# Fitting a minibinder to the aromatic and charged surface of peptidase P60

This site on peptidase P60 from Rhizobium posed a problem of mixed chemistry. Tryptophan, tyrosine and histidine rings lay beside arginines, lysines and glutamates. Rings offer broad surfaces to bury, whereas charged groups are costly to remove from water unless they find a partner, and a binder had to accommodate both.

Target sequence: MSAAGERIVAVAETWIGTPYRHQGATRGIGCDCIGLIRGIWRELYGEEPEPVAPYAPDWAERGGEDRLLVAGIRLFGPALGVGQMQPGDLLLFRWRPDTMVKHAGILAGPSHFIHAYEQMAVTRSVLVPSWRRKIAAVHRFPTARDEGQSPASK

Starting minibinder, 92 residues: QSMFEFIEEIIEFLLNNPEAFERAFRELAREYGGEDIDDEDEEDVVLIMVRRYGGGEEFDYDKDFFHLMMALEKYEDFEEAFERLKEKLKKR

Here is the predicted structure of the unmutated complex.
Amino acid sequence: MSAAGERIVAVAETWIGTPYRHQGATRGIGCDCIGLIRGIWRELYGEEPEPVAPYAPDWAERGGEDRLLVAGIRLFGPALGVGQMQPGDLLLFRWRPDTMVKHAGILAGPSHFIHAYEQMAVTRSVLVPSWRRKIAAVHRFPTARDEGQSPASK
Amino acid sequence: QSMFEFIEEIIEFLLNNPEAFERAFRELAREYGGEDIDDEDEEDVVLIMVRRYGGGEEFDYDKDFFHLMMALEKYEDFEEAFERLKEKLKKR
Repeated sequence: MSAAGERIVAVAETWIGTPYRHQGATRGIGCDCIGLIRGIWRELYGEEPEPVAPYAPDWAERGGEDRLLVAGIRLFGPALGVGQMQPGDLLLFRWRPDTMVKHAGILAGPSHFIHAYEQMAVTRSVLVPSWRRKIAAVHRFPTARDEGQSPASK
Repeated sequence: QSMFEFIEEIIEFLLNNPEAFERAFRELAREYGGEDIDDEDEEDVVLIMVRRYGGGEEFDYDKDFFHLMMALEKYEDFEEAFERLKEKLKKR
């Protein structure tokens, strides 16, 4: 596991127990699946990657485009192969092959990931084969070196 | 009471009743028109049961599919039982 991956997992673990809140992105107070990723990004880089407009609970189905998949590529770069995933990577999930990406989490170990679950909180789950089959994309968090001099300059 | 609890009850029922599990699997295979049995997923067997015995309660694919995935993570032996059933039926 890389040192960067270890740091990302360590940050994600501090979010475990954060209550689920639509559009929330505040550790210990509330977050949704996107808010968890935004919160981790803010802790890693000092600011959020982009402004987030209000969105409805059914946001993934509105507009007819795969919004999370597109945002993943825009913010993190091209997706990695599933065989390249390592702890600290962003996992994006879709429930059926012909649907939009609906969920996100952080790979936390060889067989576990951290994500926000609506009925509970940010939790650690086992990446059992059925969950693994729902992975639509894998992304690696950029470093300042990977993004040139500074992510904030963009 | 909740959809998650209902899904758990279905999973436990199927695990404890192999004949019912086989009937649900055959219903799944019939509904998909006899496609390759290796392409069937265990969550679809649970979905058939939810639709059949849900008492008119609607399954919400955005919310309740997530609950189904969380339940399947909890009951790892369900996937093993499903795979054994697939192998049994494939060899017949």

All structures and outcomes here were computed, and none was checked by experiment.

In the starting model, binder helix 4 laid Phe65, Phe66, Met69 and Met70 across a patch that included target Trp95, Tyr117 and Trp131. Binder Asp41, Glu42 and Glu43 formed salt bridges with target Arg133. A script made each variant from the best design so far, called the baseline.

## Leu47→Ile

Leu47→Ile, in binder helix 3, was predicted to be very harmful. The leucine had only grazed target Arg96, yet the variant could not be placed reliably on the target. Isoleucine branches next to the backbone and suits helices less well, so the binder's own packing may have suffered. The contacts alone did not explain the loss, and the starting design remained the baseline.

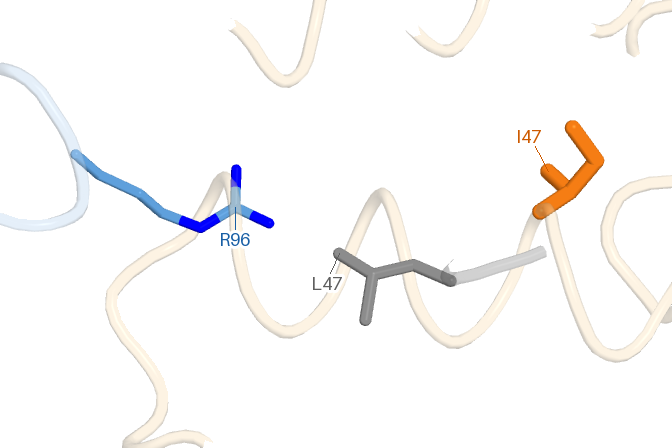
Leu47→Ile is overlaid on the baseline pose near target Arg96, with the old side chain gray, the new one orange and the target blue. Each close-up shows one of several predicted models, with close polar atoms joined by dashes; a bond that most other predictions lack is treated as absent in the text.

## Phe65→Leu/Glu76→Asp

Phe65→Leu/Glu76→Asp gave a large predicted loss. Binder Phe65 had rested against target Trp95 and Lys134, while Glu76, in binder helix 5, had no lasting partner on the target. The variant had no dependable binding pose and was dropped. Removal of the aromatic ring was the more obvious suspect, although aspartate is also a poorer helix former than glutamate, and the effects could not be separated.

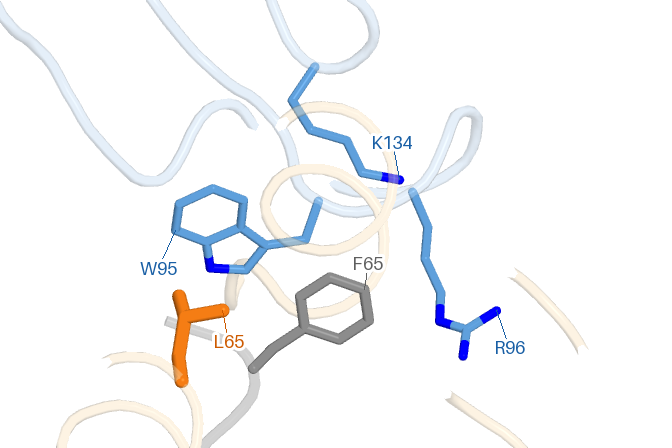
Phe65→Leu is superimposed on the baseline pose beside target Trp95, Arg96 and Lys134.

## Asp44→Thr

Asp44→Thr was predicted to be harmless, with no advantage either. Neither side chain at this helix 3 position engaged the target consistently. Elsewhere, binder Asp41 lost its salt bridge to target Arg133, and binder Tyr61 lost its hydrogen bond to target Arg96. Individual polar contacts could evidently vanish from a model with little overall effect. The baseline kept Asp44.

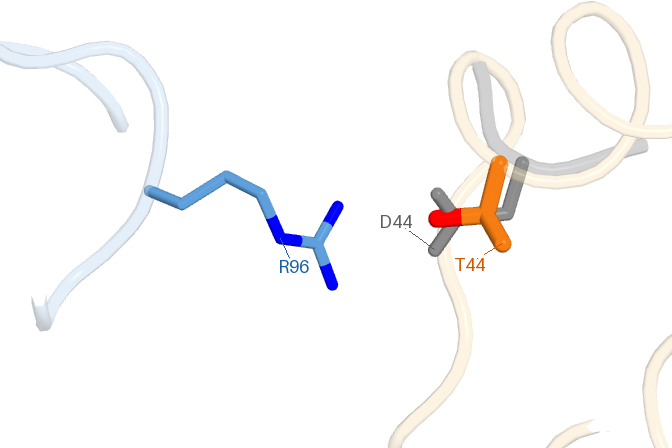
Asp44→Thr is shown with target Arg96.

## Phe66→Leu/Glu73→Leu

A large predicted loss followed Phe66→Leu/Glu73→Leu, both in helix 4. Binder Phe66 had nestled among target Trp95, His103, His115, Tyr117 and Trp131. Binder Glu73 had leaned on target Ser125 and Val126 and hydrogen-bonded to the latter's backbone. Leucine offers neither a flat ring nor a polar tip, so either mutation could have explained why no convincing complex emerged. Both were discarded.

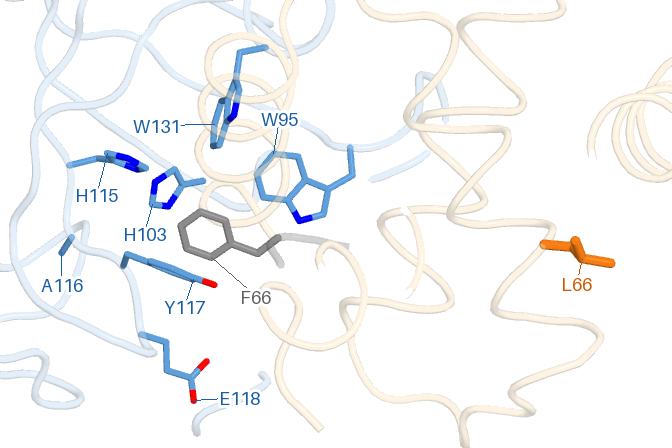
Phe66→Leu is overlaid on the baseline pose among target residues including Trp95, His103, His115, Tyr117 and Trp131.

## Tyr61→Glu

Tyr61→Glu, in helix 4, was predicted to be very helpful. The tyrosine had lain against target Arg96 and formed a hydrogen bond with it. Glutamate made a salt bridge with the same arginine, and binder Phe65 gained contact with it too. A negative carboxylate probably complemented the positive guanidinium group better than a neutral phenol had. This variant became the baseline.

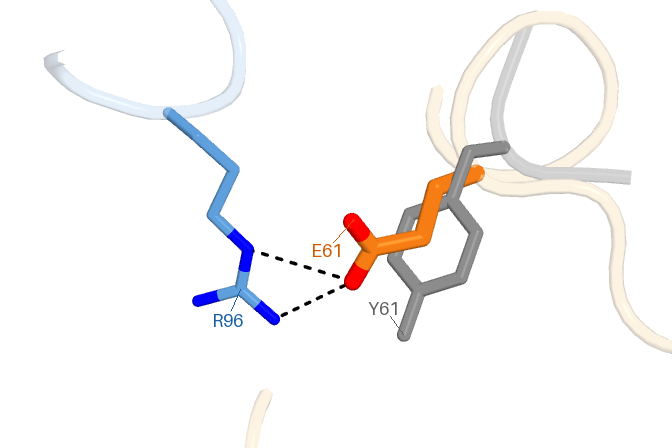
Tyr61→Glu is shown beside target Arg96.

## Met69→Leu

Met69→Leu produced a large predicted loss. From helix 4, the methionine had touched target Trp95, Ser130, Trp131 and Lys134, with a backbone hydrogen bond to Trp131. With leucine, the binder's placement became uncertain. Both residues are hydrophobic, but leucine is branched and less flexible, and it may have fitted poorly with the surrounding binder residues as they then stood. The baseline was unchanged.

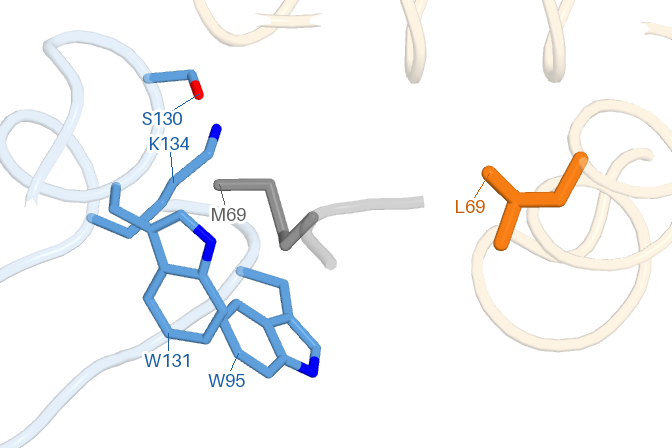
Met69→Leu is laid onto the baseline pose with target Trp95, Ser130, Trp131 and Lys134.

## Glu42→Asp/Phe65→Leu

Together, Glu42→Asp/Phe65→Leu were predicted to be very harmful. Glu42, in binder helix 3, had paired with target Arg133, and binder Phe65 had contacted target Trp95, Arg96 and Lys134. Aspartate kept the charge but shortened its reach, while leucine removed the ring. Without a trustworthy pose, the damage could not be traced to either, and neither was kept.

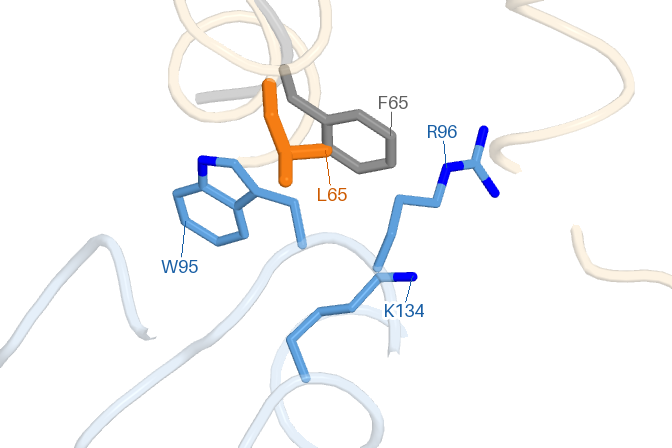
Phe65→Leu is overlaid on the baseline pose next to target Trp95, Arg96 and Lys134.

## Glu43→His/Phe65→Leu

Glu43→His/Phe65→Leu brought a large predicted loss and was set aside. Glu43, in binder helix 3, had formed salt bridges with target Arg133 and Lys134, whereas histidine, usually neutral, merely brushed Lys134. Binder Leu65 still met target Trp95 but no longer reached Arg96 or Lys134, and binder Met69 lost contact with that tryptophan. New hydrogen bonds from binder Glu42 to target Ser130 and from binder Glu73 to target Ser125 apparently did not compensate. Leu65 had now appeared in three large predicted losses, which made it suspect, though it always had a companion mutation.

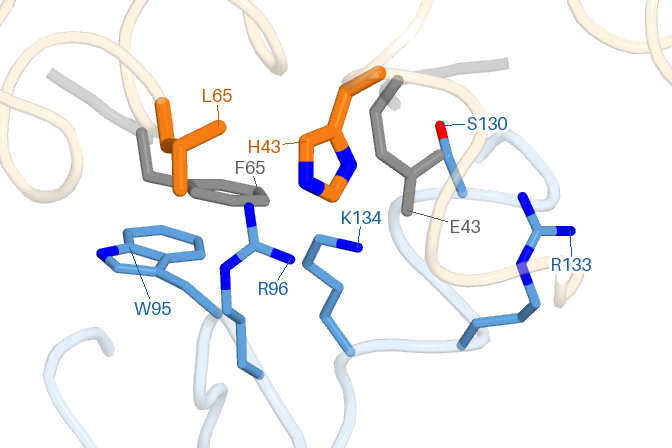
Glu43→His/Phe65→Leu is shown with target Trp95, Arg96, Ser130, Arg133 and Lys134.

## Asp41→Gly

The loop mutation Asp41→Gly was predicted to be very harmful. It removed a side chain that had formed a salt bridge with target Arg133, and left the binding pose unresolved. That bridge had also disappeared in the harmless Asp44→Thr variant, so its absence was probably not the whole explanation. Glycine may also have loosened the loop leading into binder Glu42 and Glu43. The baseline stood.

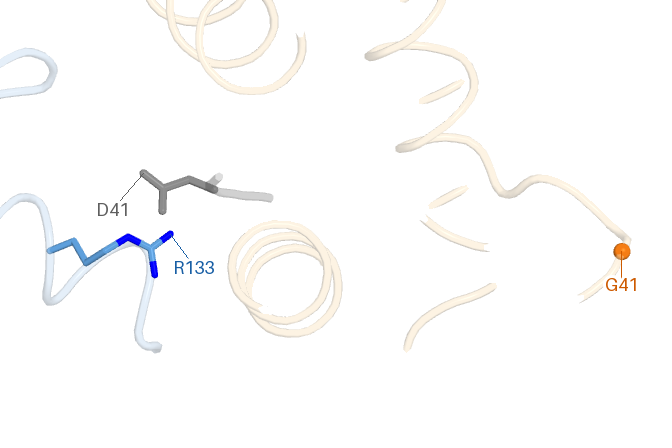
Asp41→Gly is superimposed on the baseline pose near target Arg133.

## Met69→Leu/Glu73→Ser

Met69→Leu/Glu73→Ser yielded a predicted gain, and both mutations entered the baseline. Binder Leu69 preserved the methionine's contacts. Binder Ser73 gave up the glutamate's packing against target Ser125 and Val126, kept the hydrogen bond to the Val126 backbone, and added one to target Trp131. Relative to the previous baseline, hydrogen bonds also appeared from binder Glu42 and Glu43 to target Ser130, and from binder His67 to target Gln119.

Met69→Leu alone had been a large predicted loss on the same baseline, so serine made the difference when leucine was present. Its small polar side chain may have let helix 4 settle in a way that accommodated leucine. Serine was not tested alone.

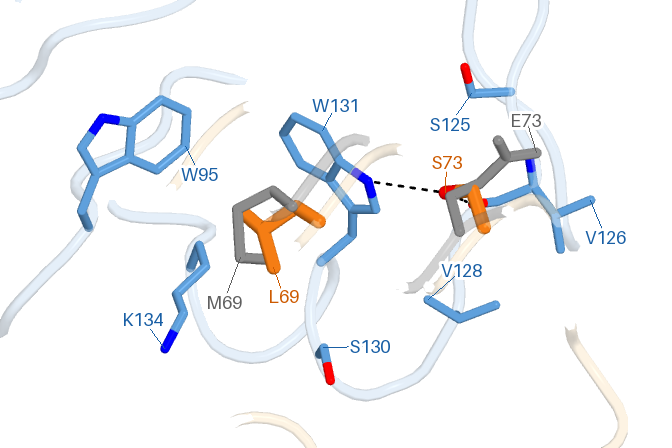
Met69→Leu/Glu73→Ser is shown with target residues including Trp95, Val126, Ser130, Trp131 and Lys134.

## Phe66→Trp

For Phe66→Trp, the prediction was a large loss. The tryptophan still touched target Trp95 and Trp131, but lacked the phenylalanine's contacts with target His103, His115 and Tyr117, and the binder shifted on the target. The larger ring system probably could not fit the same space without displacing helix 4. The mutation was not retained.

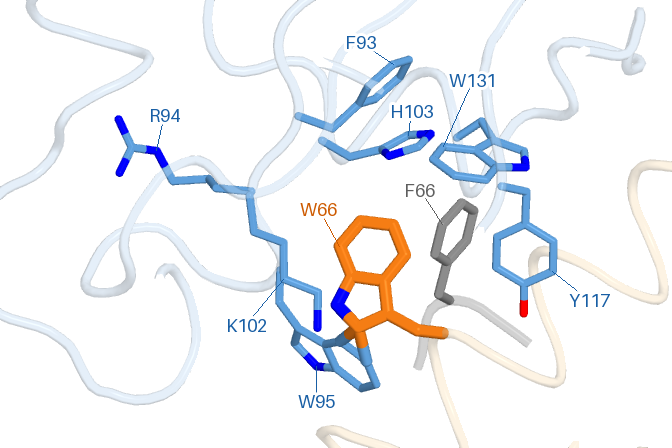
Phe66→Trp is shown among target residues including Trp95, His103, Tyr117 and Trp131.

## Leu72→Ile

Leu72→Ile, in helix 4, was predicted to be harmful. Both side chains only skimmed target Val128 and Ser130, so the direct contacts explained little. In the variant, binder Asp60 came close to target Glu61, another negative charge. That repulsion or isoleucine's weaker preference for helices might have contributed. Leucine stayed in the baseline.

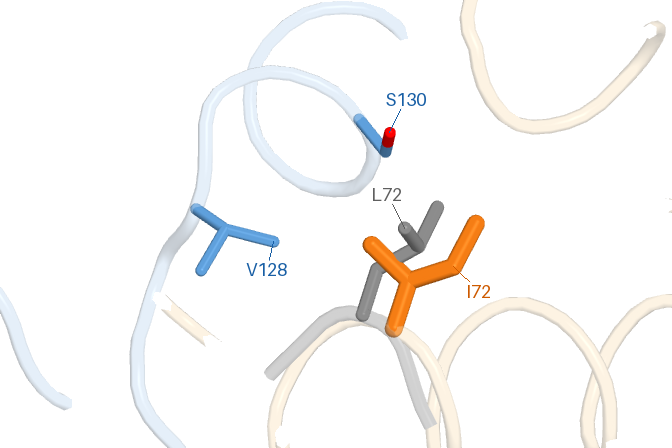
Leu72→Ile is shown near target Val128 and Ser130.

## Asp41→Asn/Phe66→Gln

Asp41→Asn/Phe66→Gln was predicted to be helpful and became the baseline. Binder Asn41 stayed against target Arg133, with a hydrogen bond replacing the salt bridge. Binder Gln66 kept contact with target Trp95 and Tyr117, lost it with His103, His115 and Trp131, and formed a hydrogen bond to target Glu118. Elsewhere, binder Glu43 settled against target Ser130, while binder Leu69 parted from target Lys134.

Glutamine can lie against rings while its amide engages a polar neighbor, which plausibly suited this mixed surface. Neither mutation was tested alone, however, so the credit belonged to the pair.

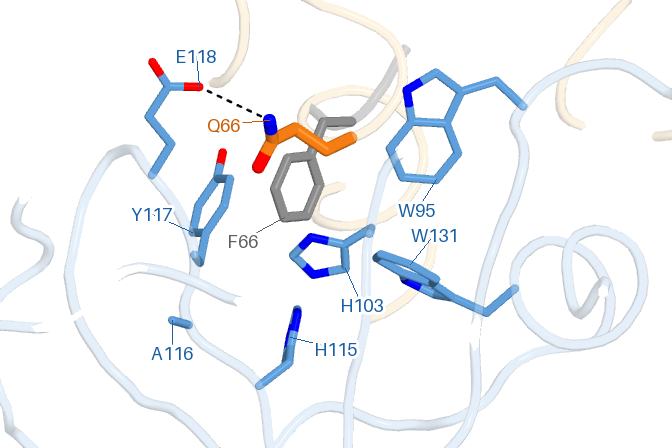
Phe66→Gln is shown with target residues including Trp95, His103, His115, Tyr117, Glu118 and Trp131.

## Phe65→Met/Lys88→Arg

Phe65→Met/Lys88→Arg left predicted binding essentially unchanged. Binder Met65 retained contact with target Trp95 but not with Arg96 or Lys134, and position 88, in binder helix 5, had no stable target contact before or after. New packing of binder Glu61 against target Arg96, and of binder Ser73 against target Val126, may have offset the missing ring. An aromatic residue at position 65 thus seemed dispensable in this setting, but the variant was not carried forward.

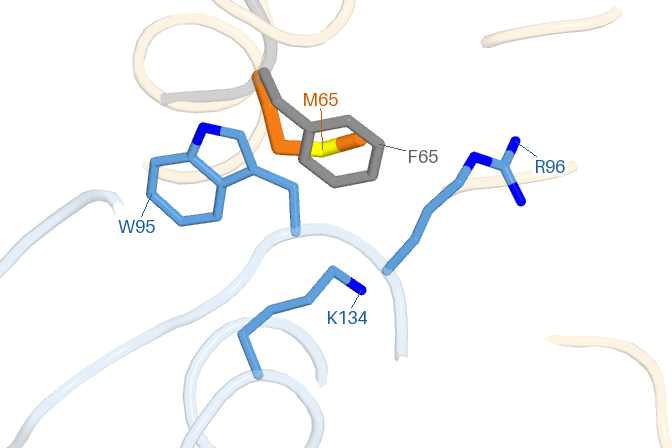
Phe65→Met is shown beside target Trp95, Arg96 and Lys134.

## Asp36→Thr/Glu58→Gly

Asp36→Thr/Glu58→Gly was predicted to be harmless but no better than the baseline, which was kept. Neither loop position held a persistent contact with the target in either design, consistent with the neutral outcome. Binder Gln66 gained a hydrogen bond to the backbone of target Glu118, without evident benefit.

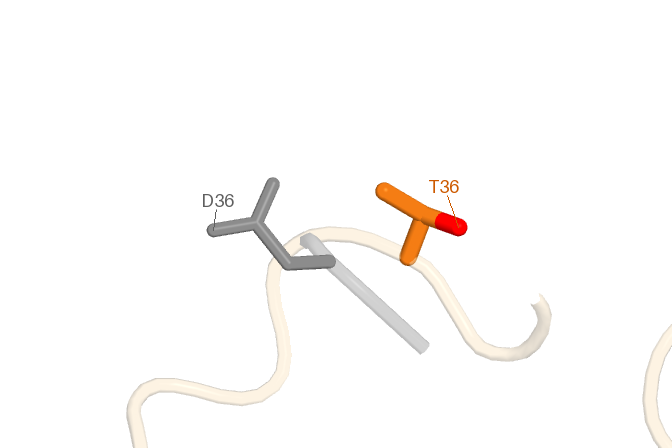
Asp36→Thr is shown with no target residue close enough to be drawn.

## The resulting design

The best design carried Asp41→Asn/Tyr61→Glu/Phe66→Gln/Met69→Leu/Glu73→Ser. It represented a large predicted gain over the start, and its interface was modeled with confidence.

Final sequence: QSMFEFIEEIIEFLLNNPEAFERAFRELAREYGGEDIDDENEEDVVLIMVRRYGGGEEFDEDKDFQHLLMALSKYEDFEEAFERLKEKLKKR

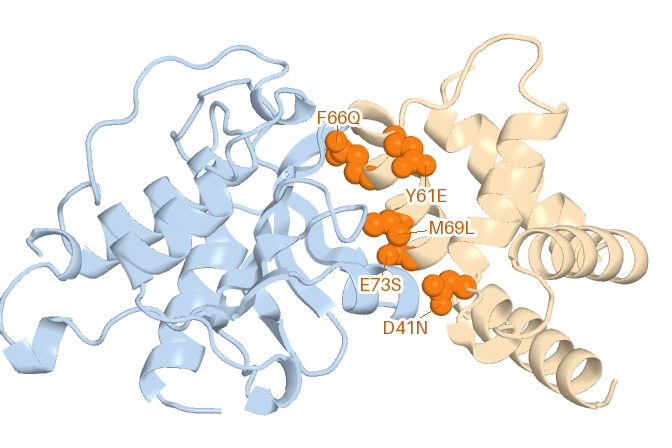
The final complex is shown with the target pale blue, the binder pale orange and the side chains that differ from the start as orange spheres.

## What the predictions favored

The predictions favored acidic binder residues opposite the target's basic ones. The clearest case was binder Glu61 facing target Arg96, which binder Asp44 also engaged in the final model. Binder Glu42 and Glu43 paired with target Arg133, Glu43 also with target Lys134, and binder Asp62 with target Lys102. At binder position 41, aspartate or neutral asparagine could engage target Arg133.

Along helix 4, they favored hydrophobic cover for the target's rings, interspersed with hydrogen bonds. Binder position 65 suited phenylalanine against target Trp95 and tolerated methionine in one setting. Position 69 suited methionine, or leucine when a small, polar Ser73 bonded to target Val126 and Trp131. Position 66 accepted phenylalanine or, alongside Asn41, a glutamine reaching target Glu118. Binder His67 and Met70 both contacted target Tyr117 but were never varied.

The predictions argued against tryptophan at binder position 66, glycine at 41, isoleucine at 47 or 72, and leucine at 69 while Glu73 remained. Leucine at 65, 66 or 73, histidine at 43 and aspartate at 42 or 76 also warranted caution, although their predicted losses came only in paired mutations.